# Reading a Nanobody's Interface with an MmpS Protein

A lone histidine stands among the largely nonpolar strand residues of our site, on an MmpS family membrane protein from Streptomyces. All structures and outcomes here come from computation, not measurement.

The target: MTIHDPHRPGEGMVTFRVTGQGVDDLTYAVQAPGDSGSEEQVTRPELPWFVVTEARGVGAMPMLTLTLDGPDAYAECEILTDGAPAVRGTVHGPAATAVFMARAAAS

The starting nanobody: EVQLVESGGRLVRTGGSLRLSCAASGRTSSIKTMGWFRQAPGKEREVVAAISTDFFIMWHADFVKGRFTISRDNAKNTVYLQMNSLKPEDTAVYYCAAGESDFSGDDFDYWGQGTQVTVSS

Here is the predicted structure of the unmutated complex.
């Protein structure tokens, strides 16, 4: 029997973080193989924005889609799996859609 | 040195679909980003879509929103542009590009020769 360390946030969890400006909309999901997962949509998120959600099983693939609108729009997105950075990137507007995907943490 | 070869451009009708391919060869291990640009006669070249090789980040310009999708096949160093619901305004030479740094506009180091897409009414 393995005892989990409760003070290590992100274990079994996915964190999505978005900073920047001019993000009109975002959707995020954690999708396992064979799962018809649900997406969560946030319209006009206040930045900086983050959410912590469950990772379900091995092979889950976190995904975040965002739209940029405005002459100075840009976004940095980070996805952490089990507390460790899995994806980080910056994208720019003025009018674009970006998708960030991560692989599930694996040994 | 990296070489990029586009294919798939042709004449299609308004509302039609087309898939462009770009094969990268040579010393491709340094490539961080690949993308598609287009240039209509008398107009400036504009970015259509881009995709990262390391972090699976995709970017699409809004003028193709919902109609064009970039994708890639890592095993073959190939990127694709799936083009649906084509309009006459999409008529242009489409160029594949690759860069050794993160996408930031003009940081593409390698360019293909271009493939002509013509959309008729």
């Amino acid at each position: 029997m393995t005892i989990h360390d409760p003070h290590r946030p992100g274990e079994g969890m996915v964190t999505f973080r978005v900073t920047g400006q001019g993000v009109d909309d975002l959707t995020y999901a954690v999708q396992a193989p064979g799962d018809s997962g649900s997406e969560e949509q946030v319209t006009r998120p206040e930045l900086p924005w983050f959410v912590v959600t469950e990772a379900r099983g091995v092979g889950a693939m976190p995904m975040l889609t965002l739209t940029l609108d405005g002459p100075d729009a840009y976004a940095e997105c980070e996805i952490l799996t089990d507390g460790a950075p899995a994806v980080r990137g910056t994208v720019h507007g003025p009018a674009a859609t970006a998708v960030f995907m991560a692989r599930a943490a694996a040994s | 040195e990296v070489q990029l070869v586009e294919s798939g451009g042709r004449l299609v009708r308004t509302g039609g679909s087309l898939r462009l391919s770009c094969a990268a060869s040579g010393r491709t291990s340094s490539i961080k980003t690949m993308g598609w640009f287009r240039q209509a006669p008398g107009k400036e070249r504009e970015v259509v879509a881009a995709i990262s090789t390391d972090f699976f980040i995709m970017w699409h310009a809004d003028f193709v929103k919902g109609r064009f999708t970039i994708s890639r096949d890592n095993a073959k160093n190939t990127v694709y542009l799936q083009m649906n619901s084509l309009k006459p305004e999409d008529t242009a030479v489409y160029y594949c590009a690759a860069g050794e740094s993160d996408f930031s506009g003009d940081d593409f180091d390698y360019w293909g020769q271009g493939t002509q897409v013509t959309v008729s009414s």

Numbering runs sequentially along each chain, not by an antibody scheme. The binder's Phe56, Met58, His60 and Asp62, spanning CDR2 and the adjoining framework, form backbone hydrogen bonds with target Met101, Val99, Thr97 and Ala95, respectively. Each step mutates the parent, the best design so far, and only an improvement replaces it.

## CDR2 along the target strand

Step 1. How does I31V/F56G fare against the parent?

Result: It is predicted to fare worse. Binder Ile31, in CDR1, has no steady contact, whereas Phe56 rests against target Met101. The variant cannot be placed reliably, perhaps because glycine removes the ring and loosens the paired backbone.

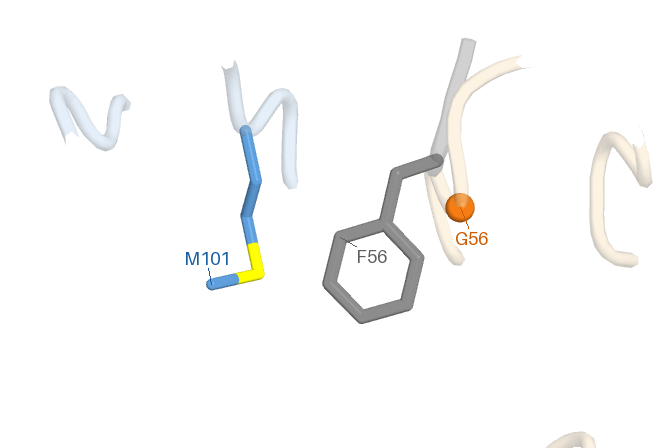
F56G near target Met101, overlaid on the parent's pose, with the old side chain gray, the new residue orange and the target blue. These views use one predicted model apiece and draw its polar contacts as dashes; the text goes by what most predictions agree on, which may be fewer bonds.

Step 2. Up, down or flat: where does F56G/E100R send binding?

Result: Sharply down, in the prediction. Binder Glu100, in CDR3, has no regular partner, and again no dependable arrangement emerges. Losing the ring beside target Met101 is the shared suspect, though neither step isolates it.

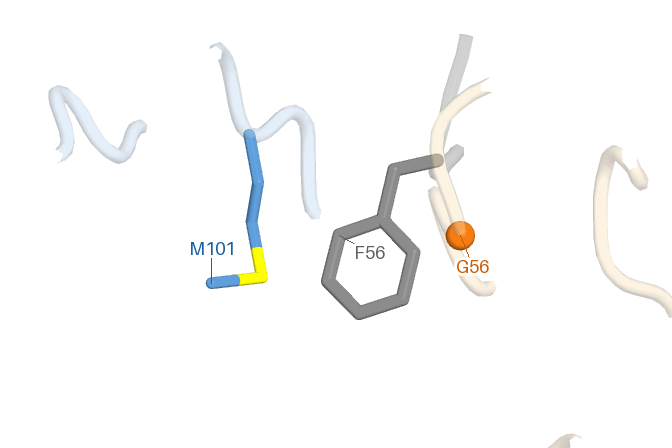
F56G beside target Met101, overlaid on the parent's pose.

Step 3. How does I57W/M58Y alter the interaction?

Result: The modelled interaction is greatly diminished. Binder Ile57 nestles against target Val87 and Phe100, while Met58 pairs with target Val99. Larger aromatic groups may crowd this seam, but the variant's placement is too uncertain to tell.

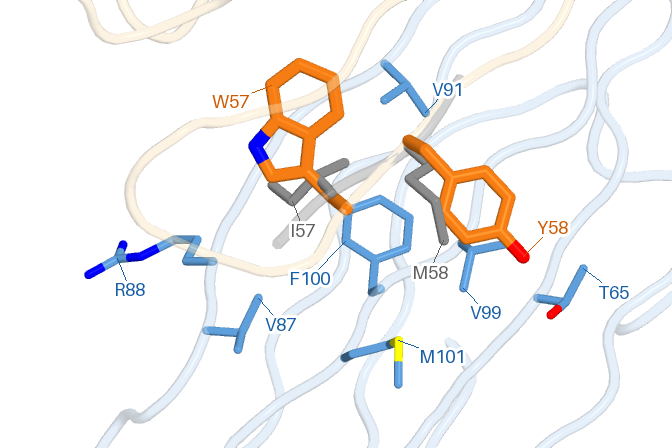
I57W/M58Y overlaid on the parent's pose, near target Val87, Val99 and Phe100.

## CDR3 beside the histidine

Step 4. Is S101G/F103L a gain, a loss or neutral?

Result: A large predicted gain, and both mutations carry forward. Binder position 101 has no steady contact before or after. Leu103 grazes target Thr90, Val91 and His92, where phenylalanine makes no lasting contact. Such light touches hardly explain the gain; the loop may settle more easily.

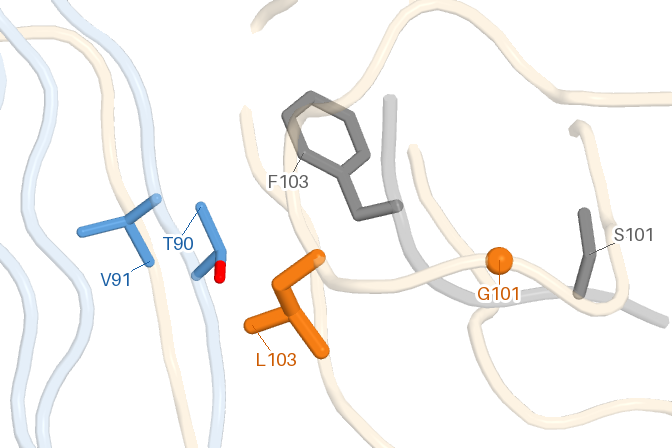
S101G/F103L with target Thr90 and Val91.

Step 5. Where does L103Q/S104T belong: stronger binder, weaker binder or no change?

Result: A much weaker binder, as computed. Binder Leu103 brushes target Thr90 through His92, and Ser104 brushes that histidine. Neither replacement keeps those contacts, suggesting that the loop drifts from the strand.

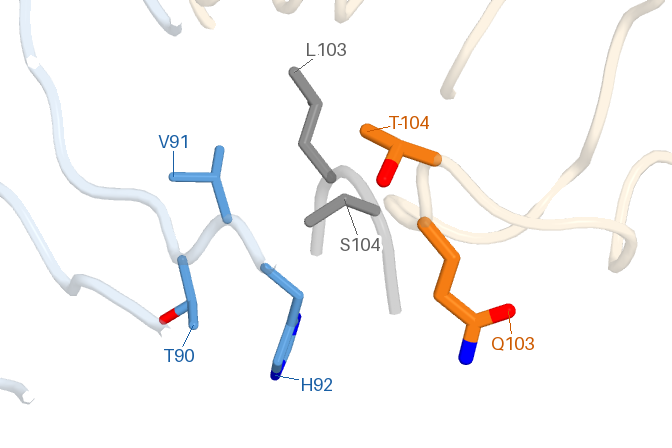
L103Q/S104T with target Thr90, Val91 and His92.

Step 6. How does L103F/G105S compare with the parent?

Result: It is predicted to fare better and becomes the parent. Binder Phe103 and Ser105 both form backbone hydrogen bonds with target Thr90 and lean on Val91. The ring also covers target Gly89, and the serine bonds to the His92 backbone. Binder Asp102 gains a salt bridge to target Arg88, and Asp106 a hydrogen bond to target His92, although binder Phe55 loses its packing. Closer CDR3 pairing plausibly outweighs that loss.

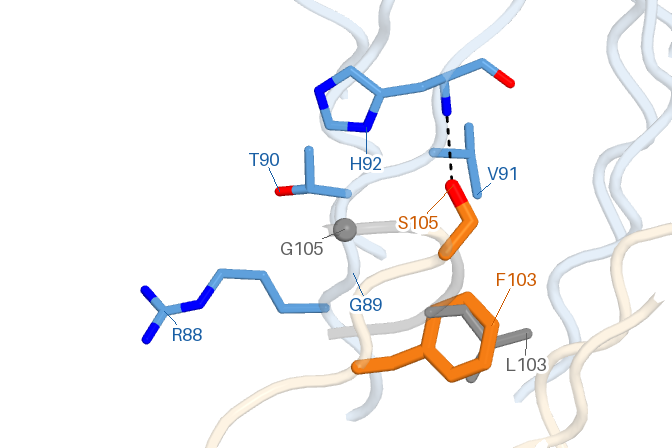
L103F/G105S along target Arg88 to His92, with the old binder laid onto the new pose.

Step 7. Does binding go up, go down or stay flat with F103L/S104G?

Result: Predicted binding goes up, and this becomes the parent. Binder Leu103 pairs its backbone with target Thr90 and His92. Position 104 trades a faint touch on target Thr90 for others on His92 and Gly93. Binder Phe55 regains its packing, while the Asp102 salt bridge and Ser105's bond to target Thr90 disappear. Glycine may permit a bend that suits this new pairing.

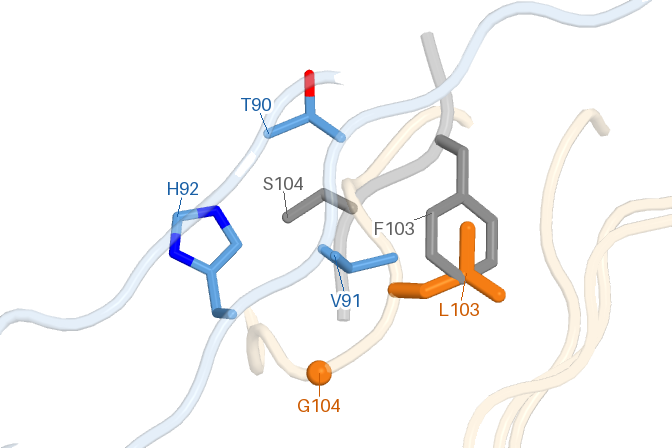
F103L/S104G near target Thr90, Val91 and His92, with the old binder laid onto the new pose.

Step 8. What does L103F/S105T do to the interaction?

Result: The computed interaction is much diminished. Binder Phe103 meets target Val91 and keeps the Thr90 bond, but binder positions 103 and 102 lose their hydrogen bonds to target His92. Thr105, like the serine it replaces, only skims the target. The looser hold on the histidine is a likely cost.

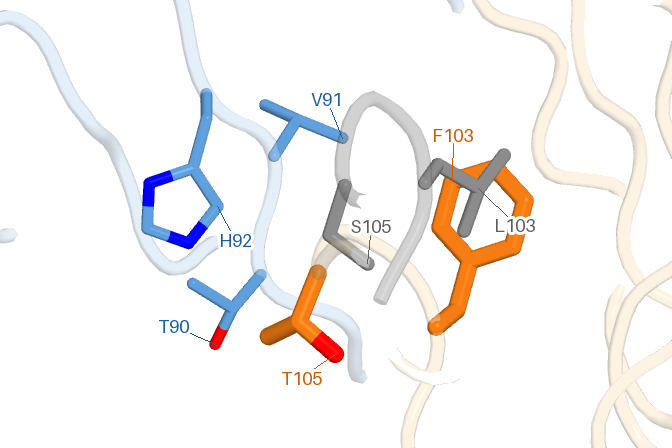
L103F/S105T near target Thr90 to His92, with the old binder laid onto the new pose.

## The tip of CDR2

Step 9. Gain, loss or neutral: which describes F55E/F56P?

Result: A large predicted loss, with no trustworthy placement. Binder Phe55 lies across target Ala86, Val87 and Arg88, and Phe56 pairs with target Met101. Glutamate introduces charge, while proline lacks an amide hydrogen and probably disrupts strand pairing.

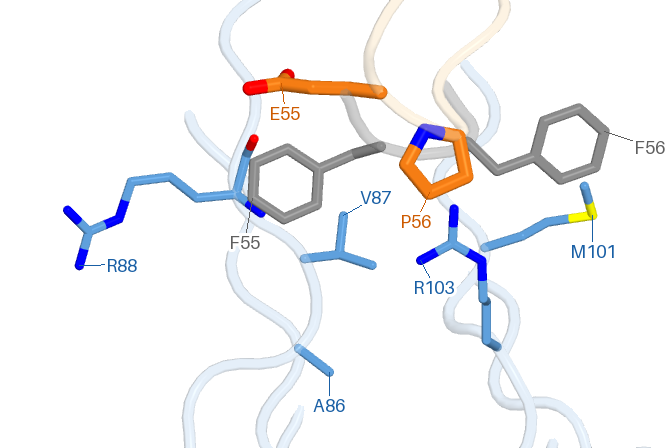
F55E/F56P with target Ala86, Val87, Arg88 and Met101.

Step 10. Is F55Y/L103F a stronger binder, a weaker one or unchanged?

Result: Far weaker, by prediction. Binder Tyr55 leaves the patch around target Val87 and just reaches target Met101 and Arg103. Binder Phe103 touches target Val91 without leucine's backbone bonds, and Asp102 releases target Thr90 and His92. Both loops suffer, so either mutation could be responsible.

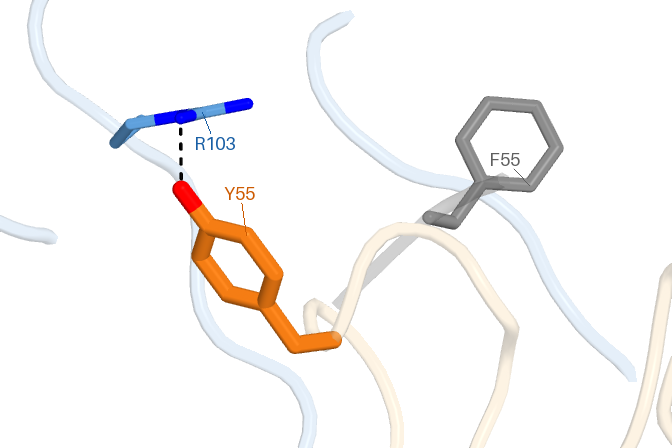
F55Y near target Arg103, with the old binder laid onto the new pose.

Step 11. How does F55T/I57V fare?

Result: It is expected to fare far worse. Binder Thr55 keeps none of the ring's contacts, and Val57 retains target Phe100 but loses Val87. Binder Asp62 and Asp102 also shed contacts. The smaller side chains may leave this nonpolar patch underfilled.

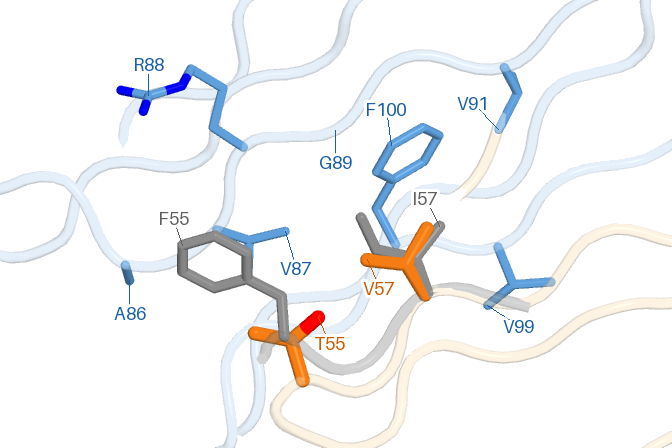
F55T/I57V with target Ala86, Val87, Arg88 and Phe100.

## Across CDR2 and CDR3

Step 12. Up, down or flat for D102Y/G104T?

Result: Modelled binding drops steeply, and the binder's position becomes uncertain. In the parent, Asp102 sits against target Thr90 and hydrogen bonds to His92, which binder Gly104 lightly touches. A bulky ring and a branched side chain may not fit this stretch of loop.

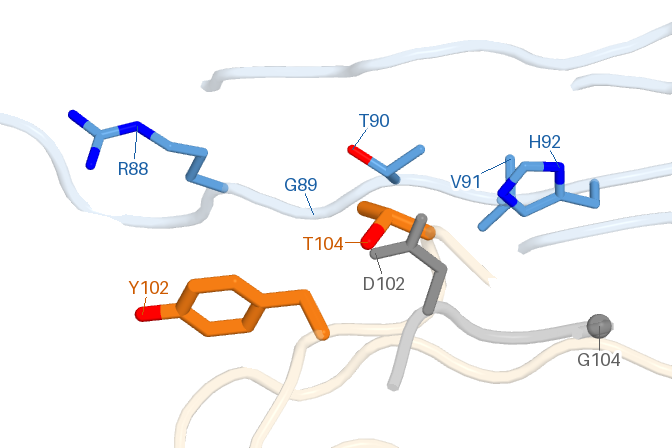
D102Y/G104T overlaid on the parent's pose, along target Arg88 to His92.

Step 13. How does M58D/G104F change the interaction?

Result: The predicted interaction is severely diminished, with no convincing arrangement. Aspartate, a poor strand former, may disturb binder position 58's pairing with target Val99. Phenylalanine also replaces a flexible glycine beside target His92.

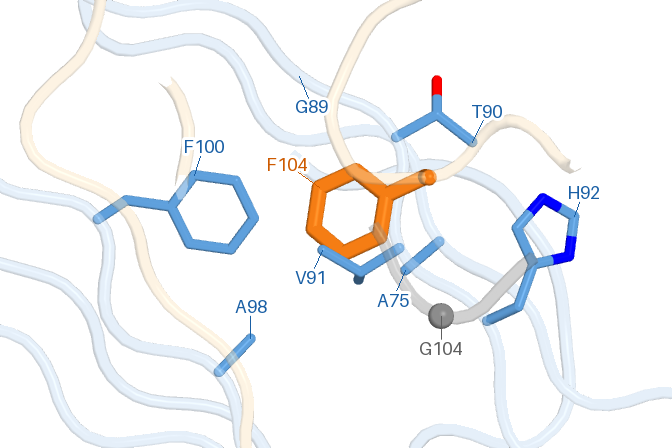
G104F overlaid on the parent's pose, near target Thr90, Val91 and His92.

Step 14. Would you label M58F/D102S gain, loss or neutral?

Result: About neutral in the prediction, so the parent stays. Binder Phe58 keeps the backbone bond to target Val99, and Ser102 still touches target Thr90 and bonds to His92. Framework Lys65 adds contact with target Thr97. A small polar group at binder position 102 apparently can serve without a charge.

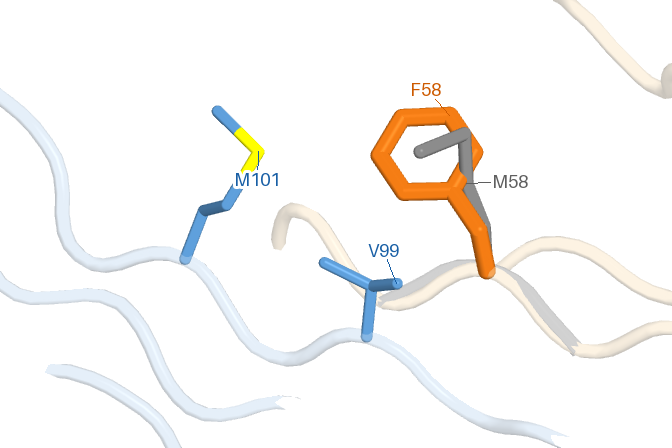
M58F with target Val99 and Met101.

Step 15. Which bin takes F55D/W59L: stronger, weaker or no change?

Result: Essentially no computed change, and neither mutation is kept. Binder Asp55 abandons target Ala86 through Arg88. Leu59 preserves tryptophan's packing against target Val91 and Ala96 without its bond to the His92 backbone, and binder Asp62 gains a bond to target Thr97's backbone. Phe55 is dispensable here, which turns suspicion toward the accompanying mutations in steps 9 to 11.

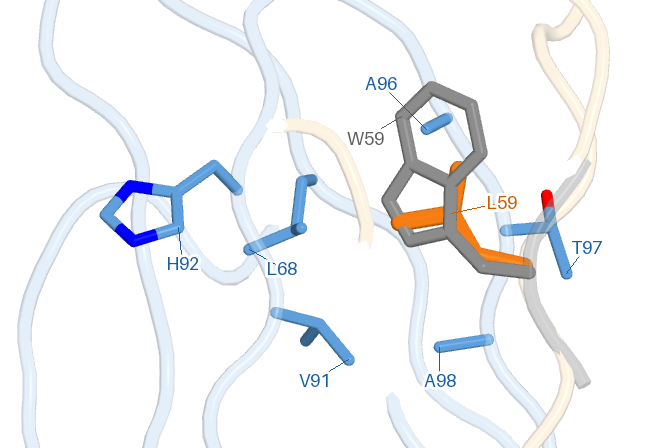
W59L with target Val91, His92 and Ala96.

Step 16. How does I57G/D102F measure up to the parent?

Result: It is predicted to fare far worse, and its placement is unreliable. Glycine removes the binder side chain lying against target Val87 and Phe100, while phenylalanine offers no polar group to target His92. Either could be costly.

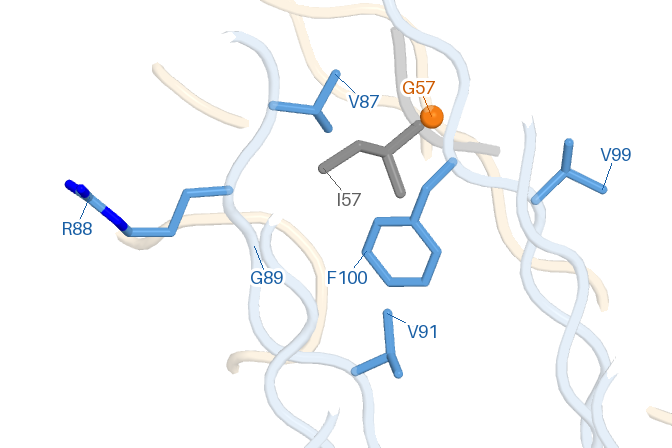
I57G overlaid on the parent's pose, near target Val87 and Phe100.

Step 17. Which way, if any, does M58V/G104Q move binding?

Result: Far down, as modelled, with no clear binding geometry. Valine usually suits strands and could in principle keep methionine's backbone bond to target Val99. Losing binder Gly104 beside target His92 therefore seems the likelier cause, though it is not isolated.

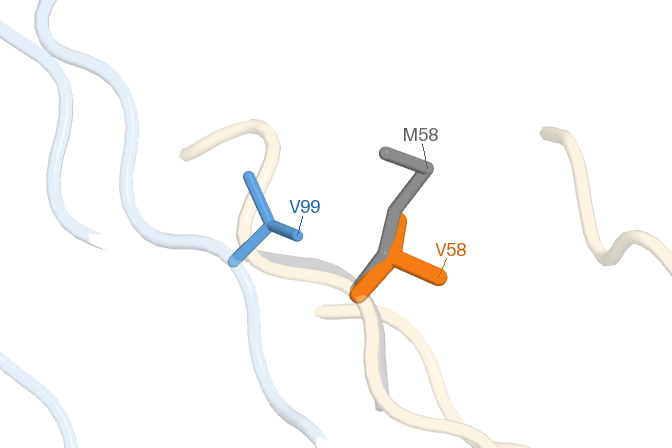
M58V beside target Val99, overlaid on the parent's pose.

Step 18. What happens to the interaction with I57W/D102T?

Result: It is predicted to be greatly diminished, and the new contacts cannot be trusted. Threonine might mimic binder Asp102's bond to target His92, as serine does. Tryptophan may be too large for isoleucine's place against target Val87 and Phe100.

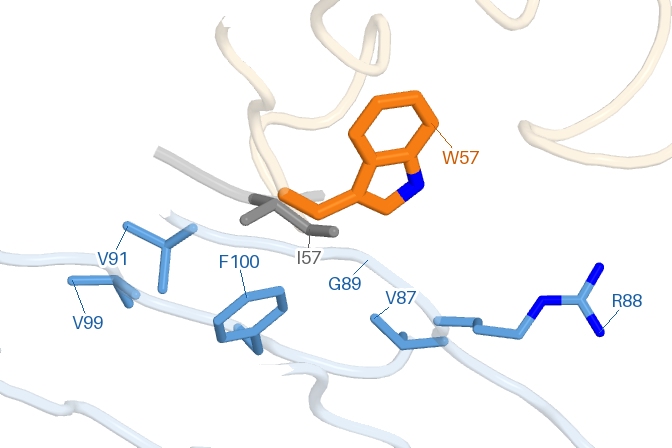
I57W with target Val87, Val91 and Phe100.

Step 19. Does I57F/D102Y count as gain, loss or neutral?

Result: A large computed loss, without a dependable pose. Aromatic rings replace both the binder's isoleucine against target Phe100 and its aspartate beside target His92. Crowding at either spot is plausible.

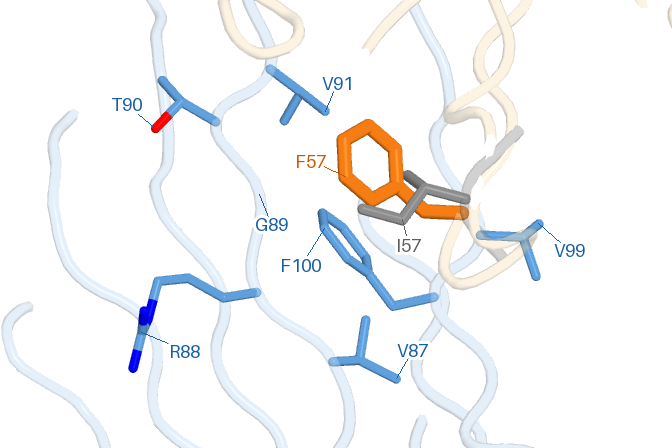
I57F overlaid on the parent's pose, near target Val87 and Phe100.

## The whole interface

The best design is the one from step 7, predicted to bind far better than the start. Its net mutations, S101G/F103L/S104G/G105S, all lie in CDR3.

Its sequence: EVQLVESGGRLVRTGGSLRLSCAASGRTSSIKTMGWFRQAPGKEREVVAAISTDFFIMWHADFVKGRFTISRDNAKNTVYLQMNSLKPEDTAVYYCAAGEGDLGSDDFDYWGQGTQVTVSS

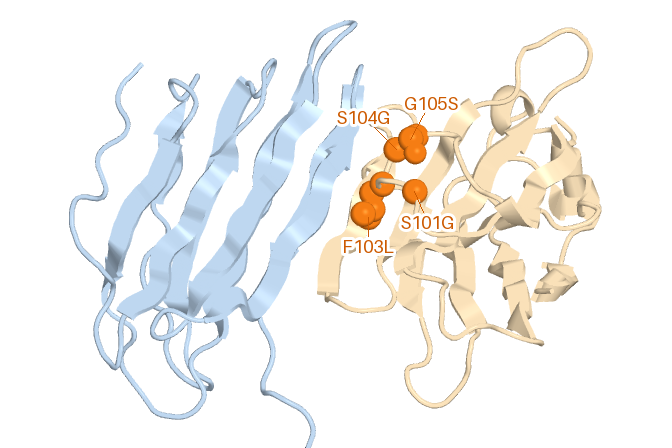
The final complex, with the target pale blue, the binder pale orange and side chains that differ from the start as orange spheres.

So what does this target want? The predictions favor backbone pairing along two stretches: binder positions 56, 58, 60 and 62 against target Met101 through Ala95, and binder Leu103 against target Thr90 and His92. Because the mutations come in pairs, side chain preferences remain inferences.

In the binder's CDR2, the predictions favor phenylalanine at 56 and a medium-sized nonpolar isoleucine at 57. There is latitude for methionine or phenylalanine at 58 and tryptophan or leucine at 59, and the ring at 55 can be spared in at least one setting. In CDR3, they favor a small hydrogen-bonding residue at 102, glycines at 101 and 104, serine at 105 and, alongside Gly104, leucine at 103.

They argue against glycine or proline at binder position 56, shrinking or enlarging 57, aromatic rings at 102, bulk at 104, and changes that pull CDR3 away from the target's histidine.